# Designing a nanobody against a Nocardioides WYL domain-containing protein

An arginine on a helix presents its positive charge at the binding site of this target, a WYL domain-containing protein from Nocardioides. Strands and loops supply most of the remaining surface.

The target sequence, possibly a single domain: SGALAALREAVETATTVVITYVDNHGTRSDRVVEPVRVEGGQLVARDRRADDTRAYAVHRILDVRPAES

The starting nanobody: QVQLQESGGGLVQAGGSLRLSCAASGRTFSTYDMGWFRQAPGKEREFVAAIFSDGDYTYDADSVKGRFAISRDNAKNTVYLQMNSLKPEDTAVYYCAATDSDGFLWRPSSYDYWGQGTQVTVSS

Structure prediction before any mutation:
């Protein structure tokens, strides 16, 4: 889908993005992340301020947009 | 809060098939991502396959890709591992695991609940 393509591009260019994510309980939130790789249907991404790396299910990402204006 | 029980293991000849089942008890099975792991004697627990809580999305380890298939039936609170074209190197104790939080599905540390395991032995 378009979201997967945007994520793969962000990985290649080290671009910080905002993702709209729905967790296992259906809770929606916006997350500011630096994509590292896409593996196993999950986006592996970093929050540089927190130095925290997390995995997000790609199919639960509703939207991907640049963090910069 | 989630209890997991594996079944379906046993002795099988190389090239054969087995279907493992993992029965879950608990109110929230449908919100859990599920995984299968295996551990041979003297080795660390190895990722086999995972399935997301919302159905058709799965991920298989390269070593089993094309041979094993994970599936789930939320109405029965059960996860399955269909194992085909079995090889002696597939011999291990197989564990079912569950998590409902963000995490790396291929890492054991991401999972909060574990079954006791079921032995699969593949003879040559």
């Amino acid at each position: 889908s378009g979201a997967l393509a945007a994520l793969r591009e962000a990985v290649e260019t080290a671009t910080t993005v905002v993702i709209t994510y729905v967790d296992n309980h259906g809770t929606r939130s916006d997350r500011v992340v630096e994509p590292v790789r896409v593996e196993g249907g999950q986006l592996v991404a970093r929050d540089r301020r927190a130095d925290d790396t997390r995995a997000y299910a790609v199919h639960r990402i509703l939207d991907v947009r640049p963090a910069e204006s | 809060q989630v209890q997991l029980q594996e079944s379906g293991g046993g002795l099988v000849q190389a090239g054969g098939s087995l279907r493992l089942s993992c029965a879950a008890s608990g109110r929230t099975f449908s919100t859990y991502d599920m995984g299968w792991f295996r551990q041979a004697p003297g080795k660390e627990r190895e990722f086999v396959a995972a399935i997301f809580s919302d159905g058709d999305y799965t991920y298989d380890a390269d070593s089993v890709k094309g041979r094993f298939a994970i599936s789930r039936d939320n109405a029965k609170n059960t996860v399955y591992l269909q194992m085909n074209s079995l090889k002696p190197e597939d011999t291990a104790v197989y564990y079912c695991a569950a998590t409902d939080s963000d995490g790396f599905l291929w890492r054991p540390s991401s999972y909060d609940y574990w079954g006791q395991g079921t032995q699969v032995t593949v003879s040559s």

Numbering runs sequentially along each chain, not by an antibody scheme. The arginine is target Arg60, which initially meets binder Asp33 in CDR1 and Ser53 and Asp54 in CDR2. None of these binders has been made or tested, so all structures and binding effects are predictions.

1. Against the starting design, F52W with S53P likely loses heavily on predicted binding. Binder Phe52 rests against target Gln42, Ala57 and His59, while binder Ser53 hydrogen-bonds to target Arg60. The variant has no reliable modelled placement. Tryptophan may be too bulky, and proline lacks serine's hydroxyl, but their effects cannot be separated.

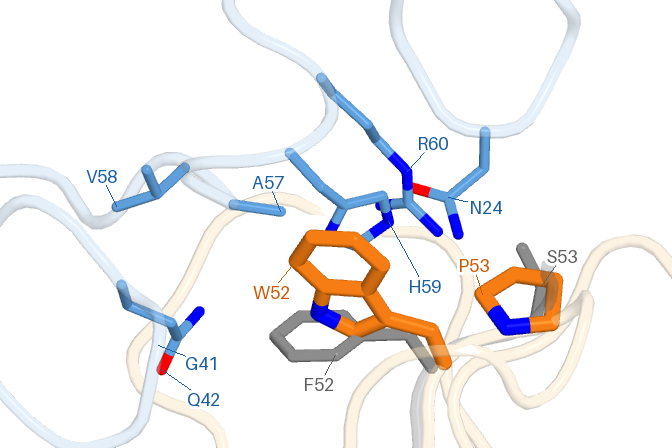
F52W and S53P laid onto the earlier design's pose, with old side chains gray, new ones orange and target residues, including Gln42, His59 and Arg60, blue. These views use one predicted model apiece and draw its polar contacts as dashes; some don't hold up in repeat predictions, and the text doesn't count them.

2. With T31V and D33L in place, the binder is predicted to fall far short of the starting design. Binder Thr31 hydrogen-bonds through its backbone to target Asn24, while binder Asp33 bonds to the same asparagine and forms a salt bridge with target Arg60. The new contacts are uncertain, though leucine can supply neither of aspartate's polar interactions.

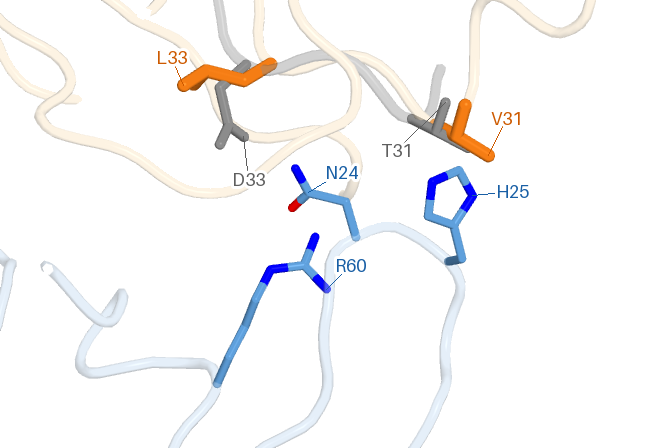
T31V and D33L beside target Asn24, His25 and Arg60.

3. The F52N and D100S variant is predicted to bind far less avidly than the starting design. It gives up both the Phe52 ring and binder Asp100, which lies against target His25 and hydrogen-bonds to it. No dependable arrangement emerges, and either loss could be responsible.

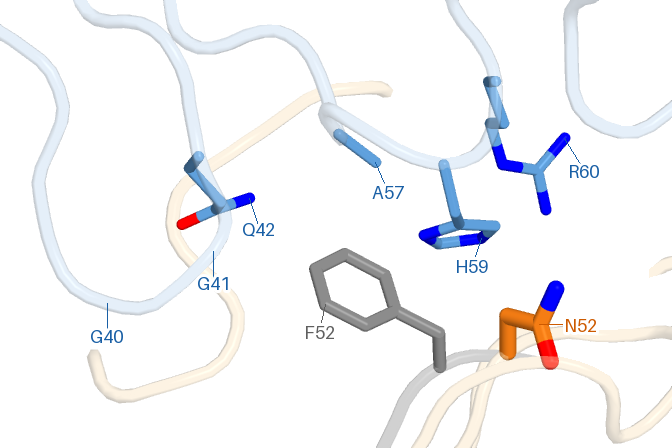
F52N near target Gln42, Ala57 and His59.

4. According to the prediction, S101E with F104Q likely enhances binding. Binder Phe104 lies across target Val44, Thr53, Arg54 and Ala55. Glutamine keeps contact with Val44 and Ala55 and adds a hydrogen bond to target Arg37, while binder Asp100 settles against target Asn24. Binder position 101 only grazes Asn24 before and after, so the new bond is a plausible explanation, although neither substitution is isolated. Both are carried forward.

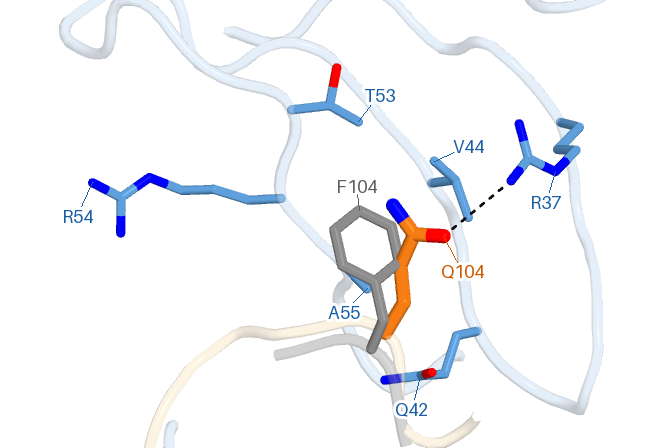
F104Q among target Arg37, Val44 and Ala55.

5. With D102K, binding is expected to drop sharply relative to the best design so far. Binder Asp102 forms a salt bridge with target Arg31 and touches Tyr56. The lysine variant cannot be placed with confidence, but the charge reversal probably turns attraction to Arg31 into repulsion.

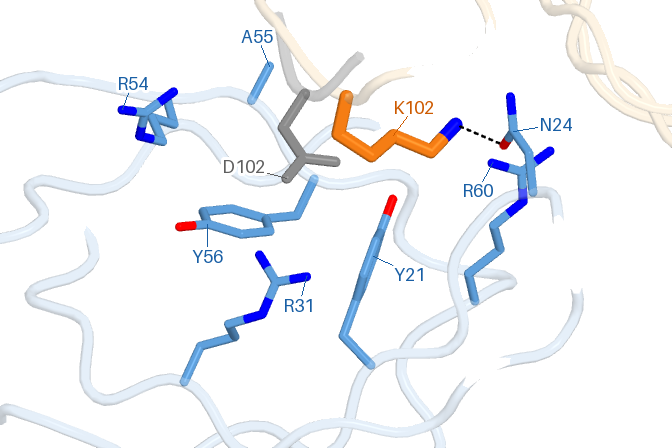
D102K near target Arg31 and Tyr56.

6. Assessed with Y57S and Y59Q, the binder is predicted to underperform the best design so far by a wide margin. Binder Tyr57 leans on target His59, and binder Tyr59 covers target Gly40. The new geometry is unresolved, but small or flexible polar side chains may cover these surfaces less well than flat rings.

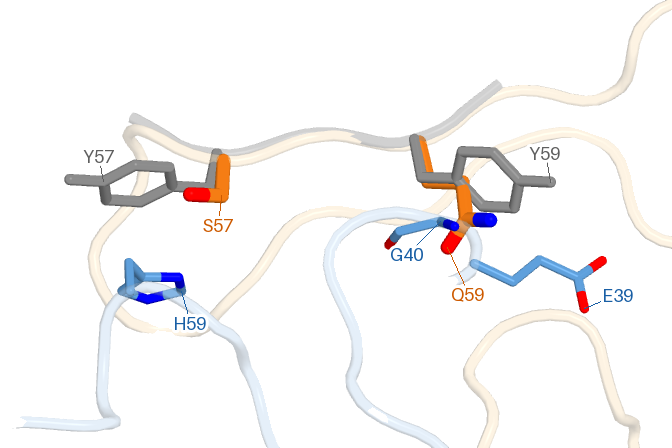
Y57S and Y59Q laid onto the earlier design's pose, beside target Glu39, Gly40 and His59.

7. Against the best design so far, D33Y likely loses badly on predicted binding. Binder Asp33 links target Asn24 and Arg60, and with tyrosine there the complex has no trustworthy structure. This lone substitution shows that position 33 matters in itself, presumably because a large neutral ring cannot replace a compact carboxylate.

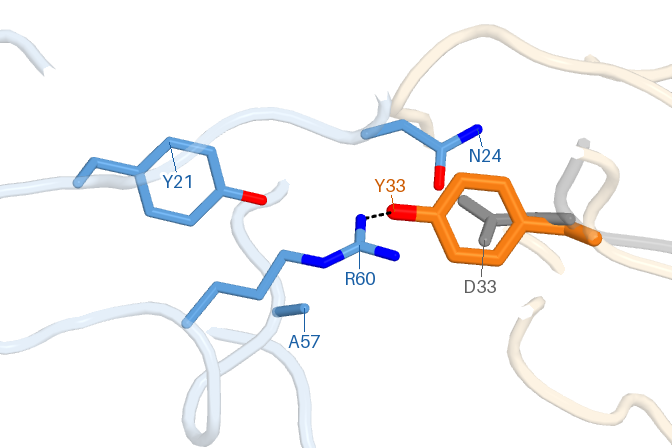
D33Y facing target Asn24 and Arg60.

8. With D33F and Y57F in place, the modelled binder appears to trail far behind the best design so far. Its contacts cannot be assigned. Phenylalanine preserves the ring that binder Tyr57 offers target His59, but at position 33 it removes the charge paired with target Arg60. Given D33Y, the latter is the likelier cause.

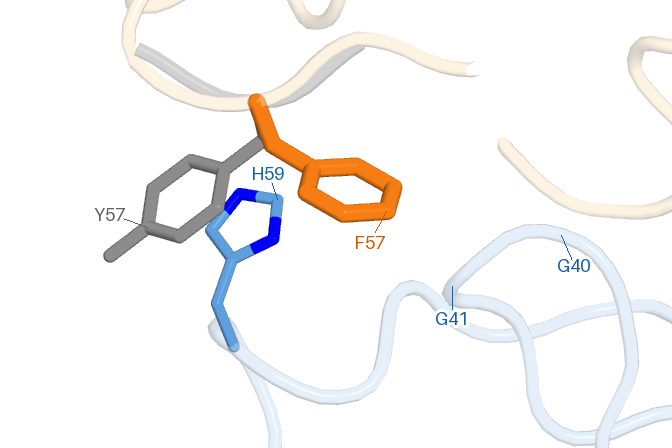
Y57F laid onto the earlier design's pose, near target Gly40, Gly41 and His59.

9. The Y57F and W106E variant is expected to bind much less avidly than the best design so far. Binder Phe57 still touches target His59. Binder Trp106, however, covers target Glu39, Gln42 and Val44, whereas glutamate hydrogen-bonds to Gln42 and brings its negative charge close to Glu39. Binder Asp100 also loses contact with target Asn24, and binder Gly103 loses its backbone bond to Gln42. Repulsion and lost packing probably outweigh the new bond.

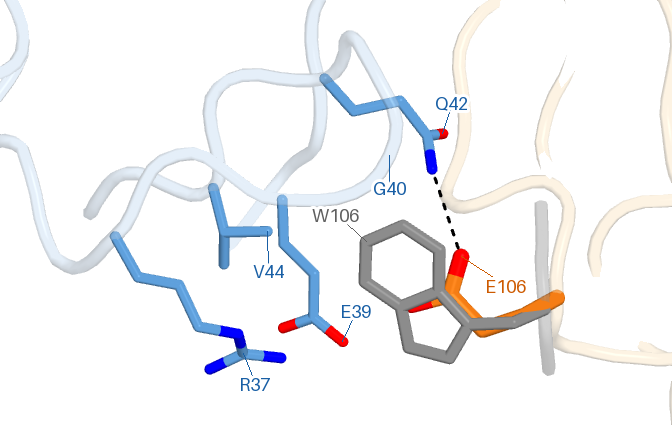
W106E beside target Glu39, Gln42 and Val44.

10. From what the model predicts, G103L likely enhances binding. Glycine and leucine at binder position 103 both make a backbone hydrogen bond to target Gln42. The gain appears next door, where the backbone of binder Asp102 now bonds to that of target Ala55. Leucine may restrict the loop to a shape that suits this strand. It is carried forward.

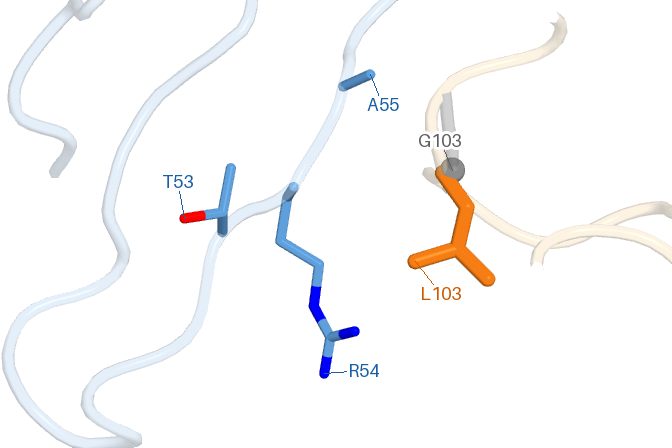
G103L alongside target Thr53, Arg54 and Ala55.

11. Once T31I and Q104P are introduced, binding is expected to increase relative to the best design so far. Binder Ile31 retains the backbone bond to target Asn24. Binder Pro104 stays against target Ala55 but gives up glutamine's bond to Arg37 and its contact with Val44. The contacts do not explain the gain, although proline might stiffen CDR3. Both substitutions are carried forward, with neither credited alone.

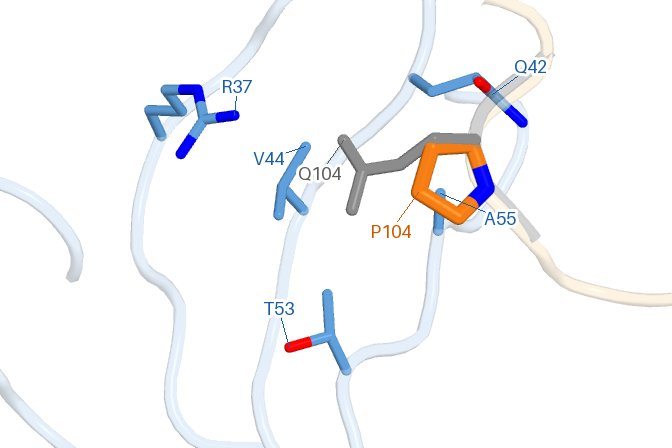
Q104P near target Arg37, Val44 and Ala55.

12. Assessed with F52I, the binder is predicted to fare far worse than the best design so far. Binder Phe52 fits against target Gln42, Ala57 and His59, while the isoleucine variant finds no convincing position. Hydrophobicity alone seems insufficient, and the ring's size and flat shape probably matter.

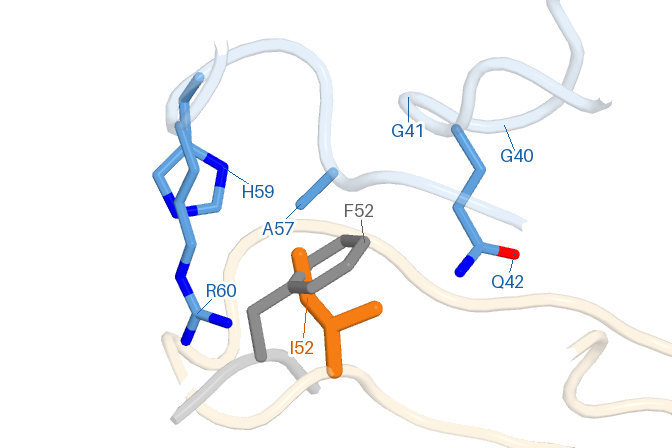
F52I among target Gln42, Ala57 and His59.

13. Against the best design so far, F52P with L105A likely loses a great deal of predicted binding. Besides removing the Phe52 ring, it shortens binder Leu105, which presses against target Gln42 and bonds to it through the backbone. Alanine could in principle keep that bond, but the modelled complex is too uncertain to tell.

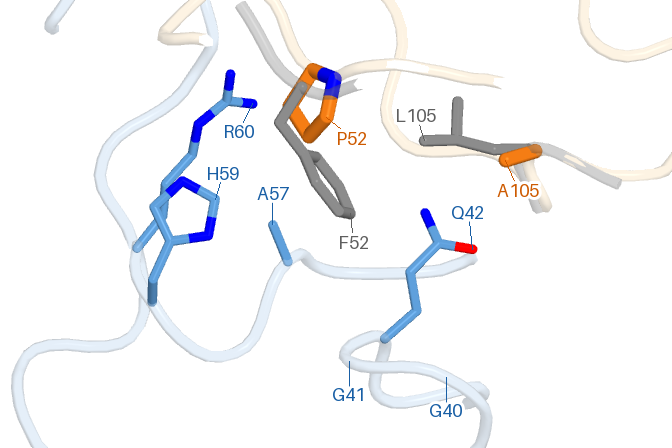
F52P and L105A near target Gln42, Ala57 and His59.

14. With Y57F and Y59H in place, the binder appears to match the best design so far in predicted binding. Binder Phe57 maintains the contact with target His59, and the binder's new histidine covers target Gly40 as tyrosine does. Rings seem sufficient here without the tyrosine hydroxyls. Neither substitution is carried forward.

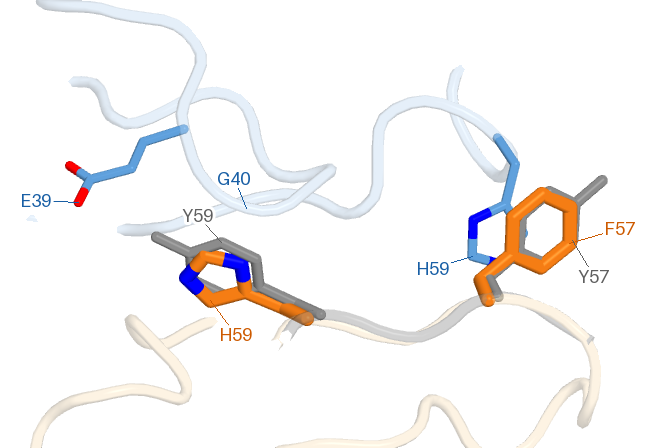
Y57F and Y59H beside target Glu39, Gly40 and His59.

15. The Y59T and D100V variant is predicted to bind less avidly than the best design so far. Binder Thr59 still touches target Gly40. Binder Val100 keeps aspartate's packing against target Asn24 and His25 but loses the hydrogen bond to His25, which binder Ile31 now touches. The missing bond, the missing ring at binder position 59, or both may account for the decline.

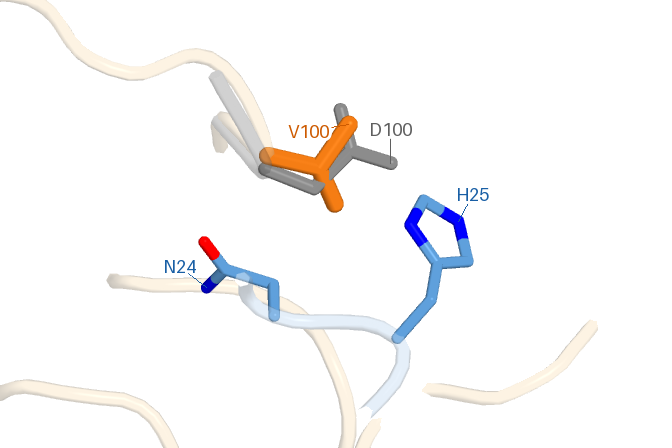
D100V against target Asn24 and His25.

16. By the model's account, L103G is expected to diminish binding. The backbone bond from binder position 103 to target Gln42 survives, so that contact does not explain the loss. The reversal agrees with variant 10 and fits the idea that glycine leaves the loop too flexible. Leucine stays.

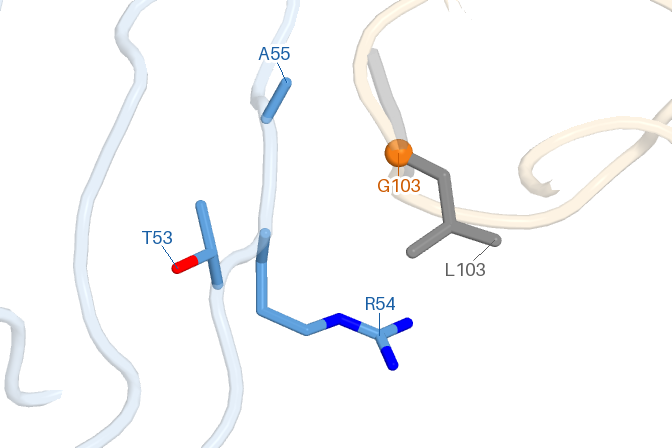
L103G alongside target Thr53, Arg54 and Ala55.

17. With F52W and L105N, binding is expected to fall steeply relative to the best design so far. Binder Phe52 and Leu105 both contact target Gln42, and their replacements yield no credible bound structure. Crowding by tryptophan or the loss of leucine's nonpolar surface could contribute.

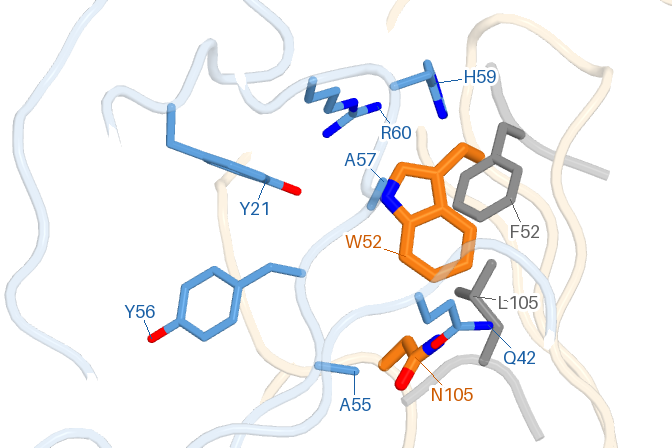
F52W and L105N near target Gln42, Ala57 and His59.

The best design overall is variant 11, which carries T31I, S101E, G103L and F104P relative to the start and is predicted to bind far better.

Its sequence: QVQLQESGGGLVQAGGSLRLSCAASGRTFSIYDMGWFRQAPGKEREFVAAIFSDGDYTYDADSVKGRFAISRDNAKNTVYLQMNSLKPEDTAVYYCAATDEDLPLWRPSSYDYWGQGTQVTVSS

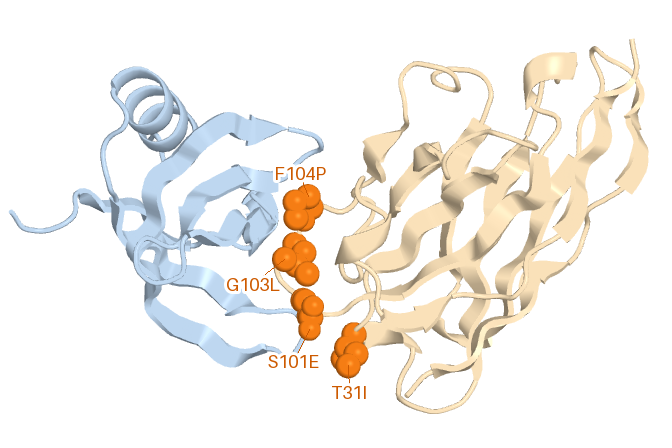
The whole final complex, with the target pale blue, the binder pale orange and side chains that differ from the start as orange spheres.

The predictions favor a binder that meets the target's arginines with carboxylates: Asp33 and Asp54 at target Arg60, and Asp102 at target Arg31. They also favor keeping binder Ser53 and Asp100 as hydrogen-bond partners for target Arg60 and His25. For packing, they favor binder Phe52 against target Gln42, Ala57 and His59, Leu105 against target Gln42, Trp106 over target Glu39 and Val44, and rings at binder positions 57 and 59, though several of these preferences rest on paired substitutions. In CDR3, leucine is preferred to glycine at 103, and proline at 104 does well in combination with Ile31 in CDR1. The changes to avoid are replacing Phe52, removing the charge at Asp33, and placing like charges beside target Arg31 or Glu39.